Engineering a nanobody against a bacterial phosphoribosyltransferase domain protein

The surface that the binder covers on this bacterial phosphoribosyltransferase domain-containing protein is built from strands, helices and loops, and it mixes aromatic and aliphatic side chains with polar and charged ones. The binder is a nanobody of 121 residues, with three variable loops called CDR1, CDR2 and CDR3. Every structure here is modeled, and every verdict on binding is a prediction from the modeled interface, not a measurement.

Target sequence: MKGKGKICRIDDWDKPEAVKCKSWSHQERLCDLKEKVSLHKKGDIYYISQFARSKTGTSFSEIKQSEELASFFAERACEFLHRFIVGGYEGWCIVNTPRRRHYEGFHFATSICAKIAGAVKIPFYENAIQCLTKDRLNPEFFLLRPIREKKIIVYDDILTTGSTLLATYELLKDSEQLLFLVGINNH

Starting binder: QWQLVESGGGLVQAGGSLRLSCTASGFTFSNYDMGWYRQTAGNEREWVAFIFRGGIPFYADSVEGRFTISRDNAKNTVYLQMNSLKPEDTAVYYCAATTSPKFSEDDFDYWGQGTPVTVSS

Here is the predicted structure of the unmutated complex.
């Protein structure tokens, strides 16, 4: 199969309501997030995205500060996972992709992962995957601790280049199942 | 010995419909994700539709809204209902199966032999 970028689309992409986010400043911008579960390919990896973003939307930094959007992303992810994972969640866990910087307080991706893990009752290996380098295009990842489960949900909140997924795949490719789930596909 | 056998292909006029079937044997069908691919002479195989073992379907942009993939685990069969057919849908259609947990394109375990579909204008 030789698809580039998107392999498929939800057949009614104009049906999901856009999710509006607040923009900062007097120059208000709306973040149009359309719920559109889509299957994509990057290299030899397939990943599933939850939302499409309008090109005129609010900056990703403003999206990433919203606890309300994190709860919404988690709820929608759980809805998808209940339909996708056959036979229940035994043997599954969830991991987030590496944070590029340490933050105190709220972090969008880990908040989403924690909410998913709590709702479907699976372990969350928070920040277990770390990046060795600052190179966004060719990151090298390692595990801080072993992941015991053989079926792993890898969650990334916003996908831009896909290099995070490729580096995560190289790290975790010996697992029994590896599901890449992305909040917003901006690739 | 495993087997994937496609059927239901043929000649149809543009605007018409066909239903392809792919029947599996020799492996536990319910543990497999299933896909449909197509190929025209001189070109690489093109992905058409995919259905996960839990029943969630995905479609290529070129067929979305016109084609429907489904599966019947009791009959070990995956179907492709093709509606509003166009001449450019003319191809040999293949089904494929994978148990790969990594969603890698190269991890398809089994391929069928193909069923030809011709859509006349």
């Amino acid at each position: 199969m030789k698809g580039k970028g998107k392999i498929c689309r939800i057949d009614d992409w104009d049906k999901p309501e856009a999710v509006k986010c607040k923009s900062w400043s007097h120059q208000e911008r709306l973040c149009d997030l359309k719920e559109k579960v889509s299957l994509h390919k990057k290299g030899d990896i397939y990943y599933i995205s939850q939302f499409a973003r309008s090109k005129t939307g609010t900056s990703f930094s403003e999206i990433k500060q919203s606890e309300e959007l994190a709860s919404f992303f988690a709820e929608r992810a759980c809805e998808f996972l209940h339909r996708f994972i056959v036979g229940g969640y035994e043997g599954w866990c969830i991991v987030n992709t590496p944070r590029r910087r340490h933050y105190e307080g709220f972090h969008f991706a880990t908040s989403i992962c924690a909410k998913i893990a709590g709702a479907v009752k699976i372990p969350f290996y928070e920040n277990a995957i770390q990046c060795l380098t600052k190179d966004r295009l060719n990151p090298e990842f390692f595990l801080l601790r072993p992941i015991r489960e053989k079926k792993i949900i890898v969650y990334d909140d916003i996908l831009t280049t896909g290099s995070t997924l490729l580096a995560t795949y190289e790290l975790l490719k010996d697992s029994e199942q590896l599901l890449f789930l992305v909040g917003i596909n901006n690739h | 010995q495993w087997q994937l056998v496609e059927s239901g292909g043929g000649l149809v006029q543009a605007g018409g419909s066909l239903r392809l079937s792919c029947t599996a044997s020799g492996f536990t069908f319910s543990n497999y994700d299933m896909g449909w691919y197509r190929q025209t002479a001189g070109n690489e195989r093109e992905w058409v539709a995919f259905i996960f073992r839990g029943g969630i379907p995905f479609y290529a942009d070129s067929v979305e809204g016109r084609f429907t993939i489904s599966r019947d685990n009791a009959k070990n069969t995956v179907y492709l209902q093709m509606n509003s057919l166009k001449p450019e849908d003319t191809a040999v259609y293949y089904c494929a199966a994978t148990t790969s947990p990594k969603f890698s394109e190269d991890d398809f375990d089994y391929w069928g032999q193909g069923t030809p579909v011709t859509v006349s204008s």

Residues are numbered sequentially along each chain, not by an antibody scheme, and belong to the binder unless identified as the target's. Each step alters the working design, the best one so far. At the outset this is the starting binder, which cannot be placed reliably on the target.

Step 1 is G54P/F103V. When it is modeled, the complex is destabilized. Proline stiffens CDR2 and valine removes an aromatic ring from CDR3, but without a dependable pose neither can be tied to a lost contact. Both changes are dropped.

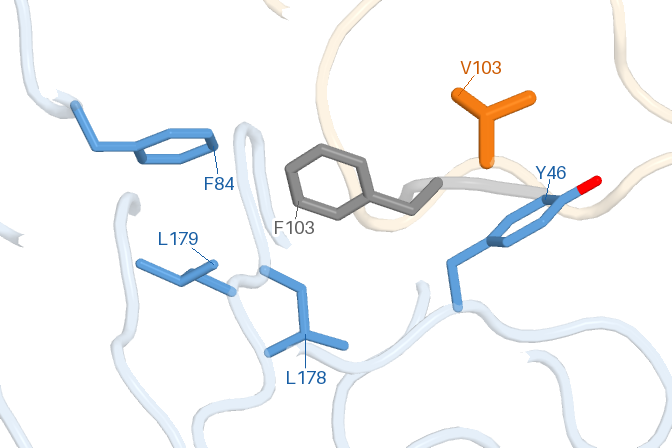
F103V near target Tyr46, Phe84 and Leu178, with the old side chain in gray, the new one in orange and target residues in blue. Dashes in these pictures mark polar contacts in a single prediction; the text follows the consensus of the predictions, so the two can differ.

Step 2 puts F52L/G54M/Y59E in the binder, likely making it poorer than the working design. CDR2 gives up two aromatic rings and a flexible glycine. Its placement remains uncertain, so contacts cannot explain the result, and the starting sequence stays.

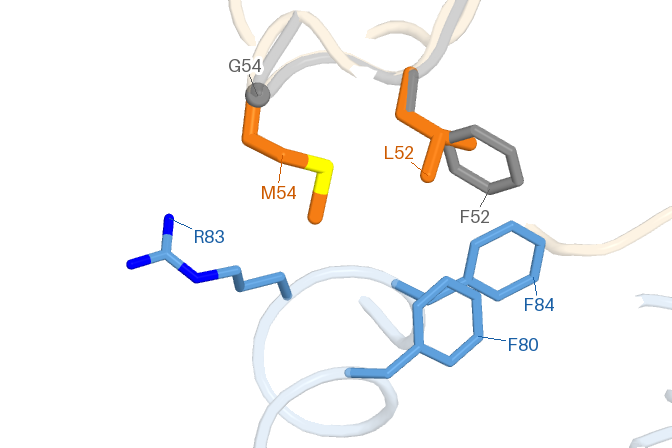
G54M and F52L near target Phe80, Arg83 and Phe84, with the old binder laid onto the new pose.

Step 3, G54F/E105D, is a predicted loss for binding and is discarded. There is again no trustworthy pose. Each variant so far replaces Gly54, which may mean that glycine suits this position, although other changes always accompany its removal.

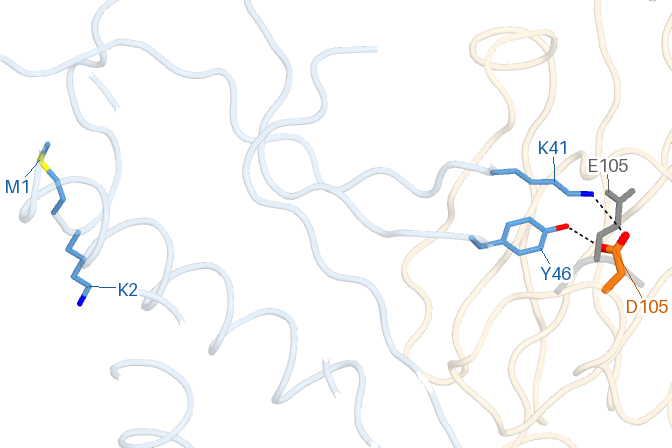
E105D with target Met1, Lys2, Lys41 and Tyr46.

In step 4, the R53Y/I56W/S104K variant loses to the working design on predicted affinity. Large rings in CDR2 and a positive charge in CDR3 do not settle the binder onto a definite site, and none is kept.

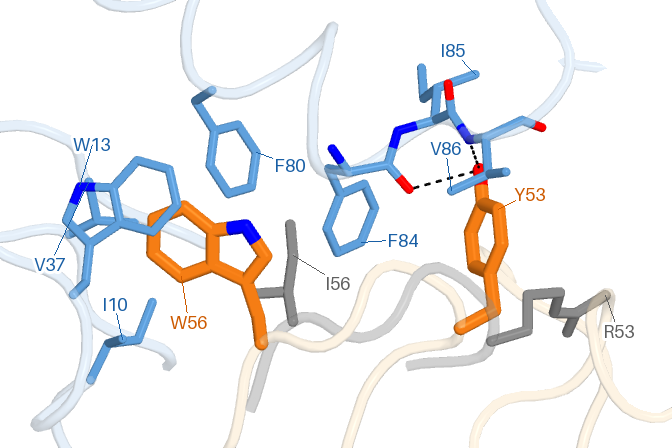
I56W and R53Y with target residues including Trp13, Phe80, Phe84 and Val86.

Step 5, F103W/S104N/E105M, is expected to leave the nanobody binding much as before. Enlarging a ring and removing a negative charge in this stretch of CDR3 leaves the pose unresolved. The working design is unchanged.

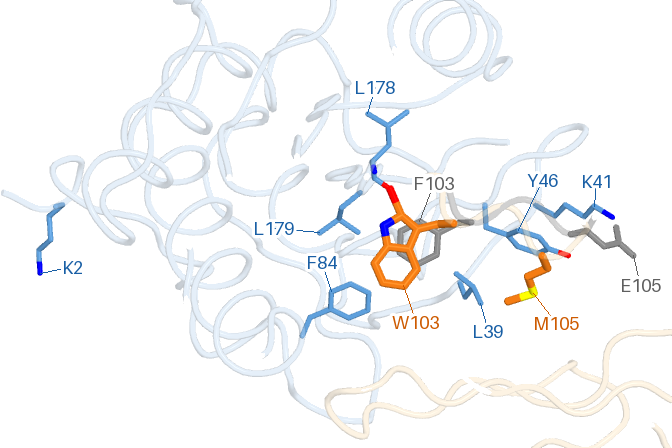
F103W and E105M with target residues including Leu39, Lys41, Tyr46 and Leu178.

Step 6 introduces S100N/P101G, and the binder is now predicted to bind more readily. A credible pose appears, in which Asn100 grazes target Glu176 and Gly101 lies lightly against target Glu176, Gln177 and Leu178. These contacts are slight, so the benefit may come from letting CDR3 adopt a shape that proline disfavors, though the two changes are not tested separately. Both enter the working design.

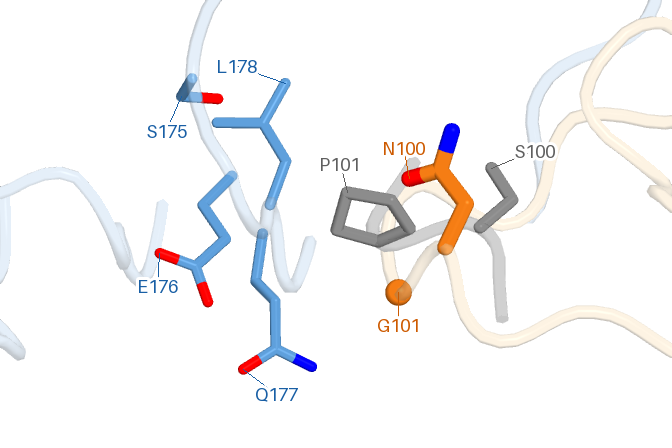
P101G and S100N beside target Ser175, Glu176, Gln177 and Leu178.

When P57T/T99R/G101L is modeled in step 7, the complex is stabilized. Thr99 has no lasting contact, whereas Arg99 makes a backbone hydrogen bond to target Gln177. Leu101 replaces the light touch of glycine with a hydrogen bond between its main chain and that of target Leu178. Position 57 makes no steady contact in either form. Nearby, Phe103 gains packing on target Leu178, and Ser104 takes over from Lys102 against target Tyr169. Since the new bonds use the backbone, the changes may help by aligning CDR3 along the target strand. All three are carried forward.

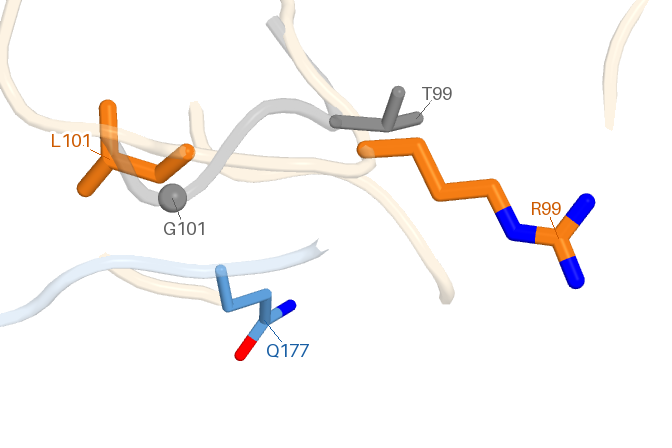
G101L and T99R beside target Gln177.

Step 8 makes I56L/F58V/R99Y, likely a far poorer binder than the working design. Before the changes, Ile56 rests on Phe80, Arg83 and Phe84 of a target helix, while Phe58 lies against target Val37, Ser38, Leu39, Ile48 and Phe80. Afterward, no reliable pose remains. Valine is plausibly too small to cover this largely hydrophobic patch, but the altered branching at 56 or the loss of Arg99 could also contribute. The variant is set aside.

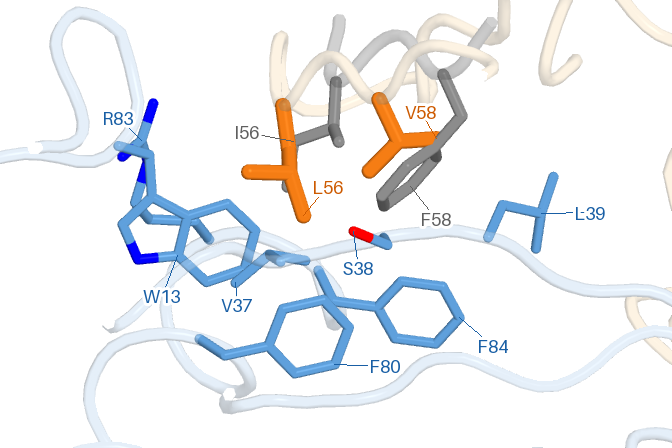
F58V and I56L with target residues including Val37, Leu39, Phe80 and Phe84.

Step 9, N100T/L101T/F103L, is computed to be roughly neutral for binding. Thr100 hydrogen bonds to the backbone of target Glu176, a residue that Asn100 only leans on. Thr101 meets target Phe84 and hydrogen bonds to target Gln177 and the Leu178 backbone. However, Phe103 reaches target Leu39, Tyr46, Ile48, Phe84, Leu178 and Leu179, whereas Leu103 keeps only the packing on target Tyr46, without the former main-chain bond to it. Phe58 also loses touch with target Phe80. The added polar bonds may simply offset the lost packing, and the working design stands.

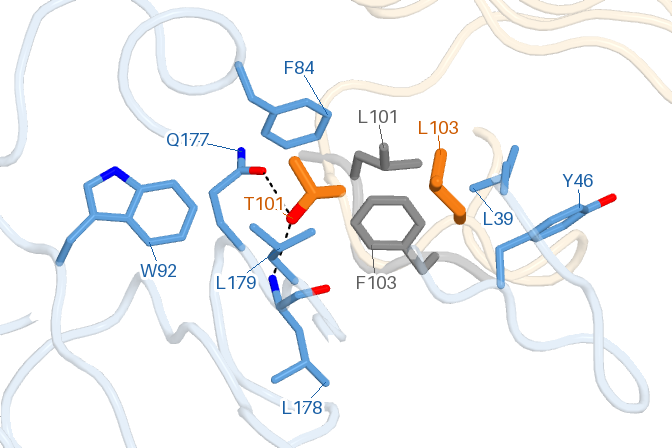
F103L and L101T with target residues including Tyr46, Phe84, Gln177 and Leu178.

In step 10, the D33N/F103L/F108I variant wins on predicted affinity. Positions 33 and 108 have no steady target contact before or after, and Leu103 covers less than the phenylalanine, touching target Leu39 and Tyr46. Tyr37 and Phe50 let go of target Tyr46, and Lys102 no longer rests on target Gln177. In exchange, Leu101 settles against target Phe84 and Trp92 and gains a backbone hydrogen bond to target Gln177. Position 101 reaches target Phe84 in both variants containing F103L, suggesting that the smaller side chain makes room for it. The credit cannot be assigned to one change, and all three are kept.

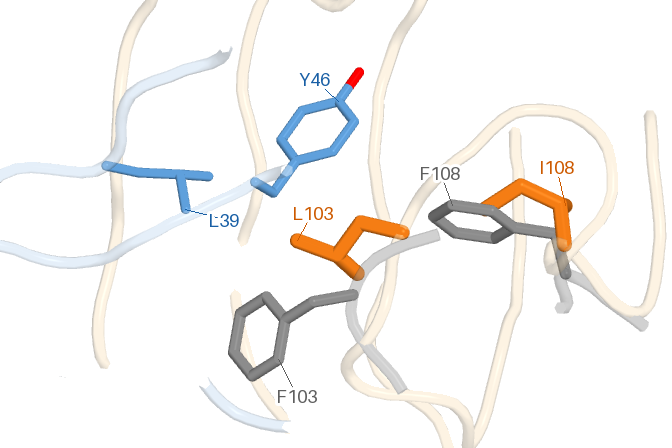
F103L and F108I with target Leu39 and Tyr46, the old binder superimposed on the new pose.

Step 11, F58L/L101Q/K102R, is expected to make the nanobody bind far worse. All three original residues engage the target: Phe58 on its hydrophobic patch, Leu101 against two aromatic rings, and Lys102 lying on target Leu178 while hydrogen bonding to the backbone of target Lys173 and Ser175. The variant has no dependable pose and is rejected. A lost ring, a polar amide on a nonpolar surface and a bulkier charged group are all possible causes.

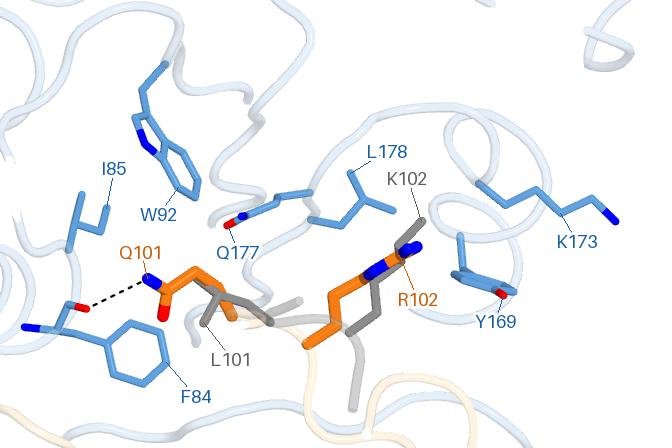
L101Q and K102R with target residues including Phe84, Trp92, Lys173 and Leu178.

Step 12 introduces G54L/R99Q/N100A, and the binder is predicted to bind much less readily. In the working design, Gly54 skims target Arg83 and Val86, Arg99 bonds to target Gln177, and Asn100 brushes target Glu176 and Gln177. The variant cannot be placed with confidence. Leucine may crowd or distort CDR2, or the other changes may unsettle CDR3. None is retained.

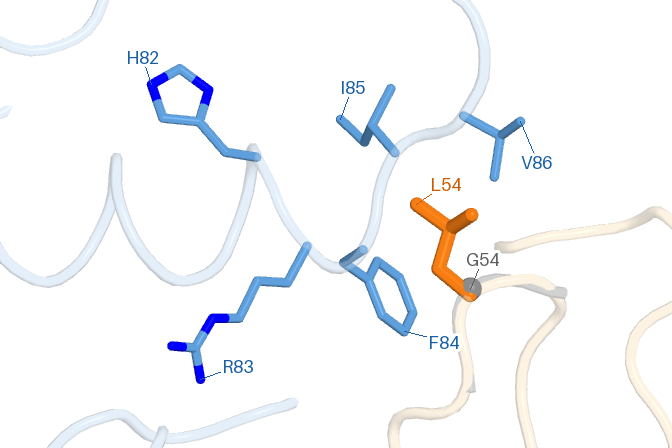
G54L beside the target segment from His82 to Val86.

When N31S/R53V is modeled in step 13, the complex is stabilized. Position 31 makes no steady contact either way, and Val53 gives up the packing of Arg53 on target Val86. The contacts therefore do not explain the gain. Both changes join the working design.

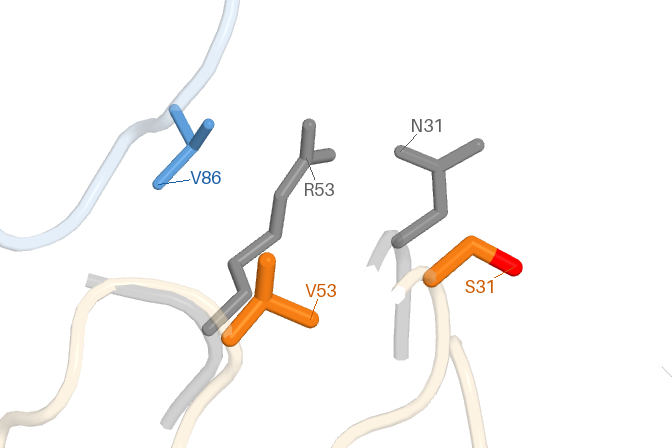
R53V and N31S, shown with target Val86.

Step 14 puts F52I/F58L in the binder, likely making it far poorer than the working design. It removes the ring of Phe52 from target Phe84 and that of Phe58 from the adjoining patch, and the pose becomes uncertain. Both replacements are hydrophobic, so size and flat shape probably matter at one or both positions. The phenylalanines stay.

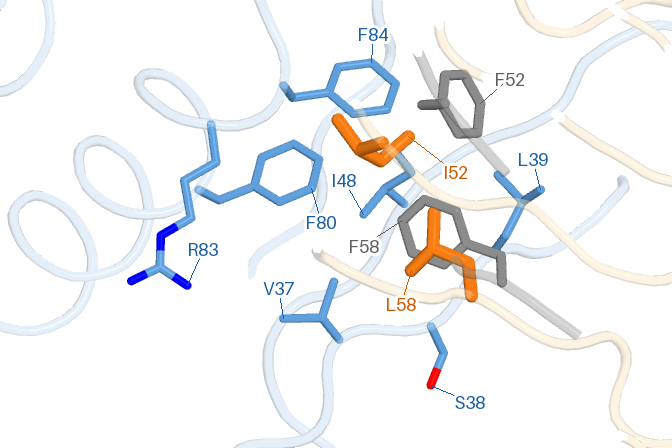
F58L and F52I with target residues including Leu39, Ile48, Phe80 and Phe84.

Step 15, F58I/R99N, is a large predicted loss for binding. Here a pose survives. Ile58 still touches target Val37, Ser38, Leu39 and Ile48, but no longer reaches target Phe80. Asn99 preserves the backbone bond to target Gln177, and Glu44 gains a salt bridge with target Lys41. The missing aromatic contact is a plausible cause, though it seems modest for so large a loss, and arginine may contribute in ways the contacts do not show. The changes are dropped.

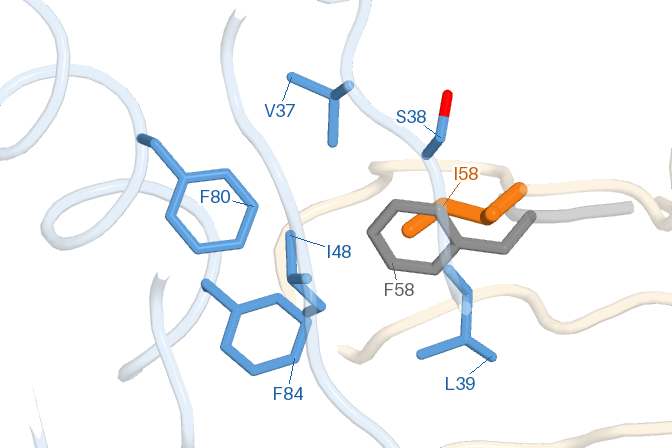
F58I among target Val37, Ser38, Leu39, Ile48, Phe80 and Phe84.

The best design overall is the one from step 13, carrying N31S/D33N/R53V/P57T/T99R/S100N/P101L/F103L/F108I. It is predicted to bind far better than the starting binder, and its interface is modeled with confidence.

Final binder: QWQLVESGGGLVQAGGSLRLSCTASGFTFSSYNMGWYRQTAGNEREWVAFIFVGGITFYADSVEGRFTISRDNAKNTVYLQMNSLKPEDTAVYYCAATRNLKLSEDDIDYWGQGTPVTVSS

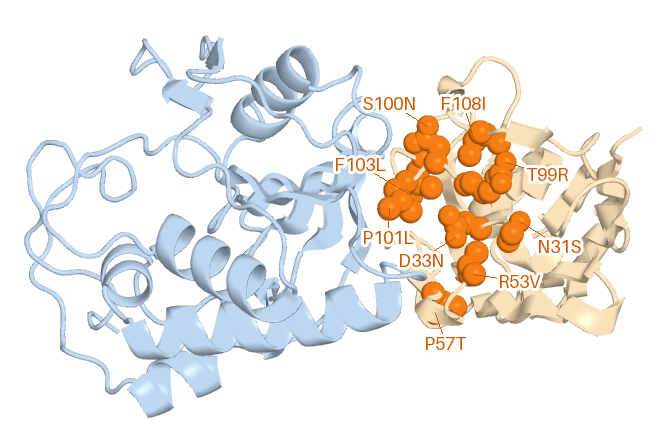
The final complex, with the target in pale blue, the binder in pale orange and side chains that differ from the start as orange spheres.

For this target, the predictions favor broad hydrophobic packing alongside backbone hydrogen bonds. In CDR2, they favor an aromatic ring at 58 spanning target Leu39, Ile48 and Phe80, with aromatic Phe52 and aliphatic Ile56 against the helix bearing target Phe84. Phe50 adds packing on target Leu39, and framework Trp47 covers target Leu39, Lys41 and Tyr46. In CDR3, they favor Arg99 and Leu101 making backbone bonds to target Gln177, with the leucine side chain on target Phe84 and Trp92. Lys102 supplies a long hydrogen bond donor for the target loop at Lys173 and Ser175, and leucine suffices at 103.

The predictions argue against aliphatic replacements for Phe58, larger or more rigid residues in place of Gly54, and the removal of Arg99, and more tentatively against proline or glutamine at 101. Because each of these is seen only alongside other changes, they remain inferences, firmest where the same outcome recurs with different partners.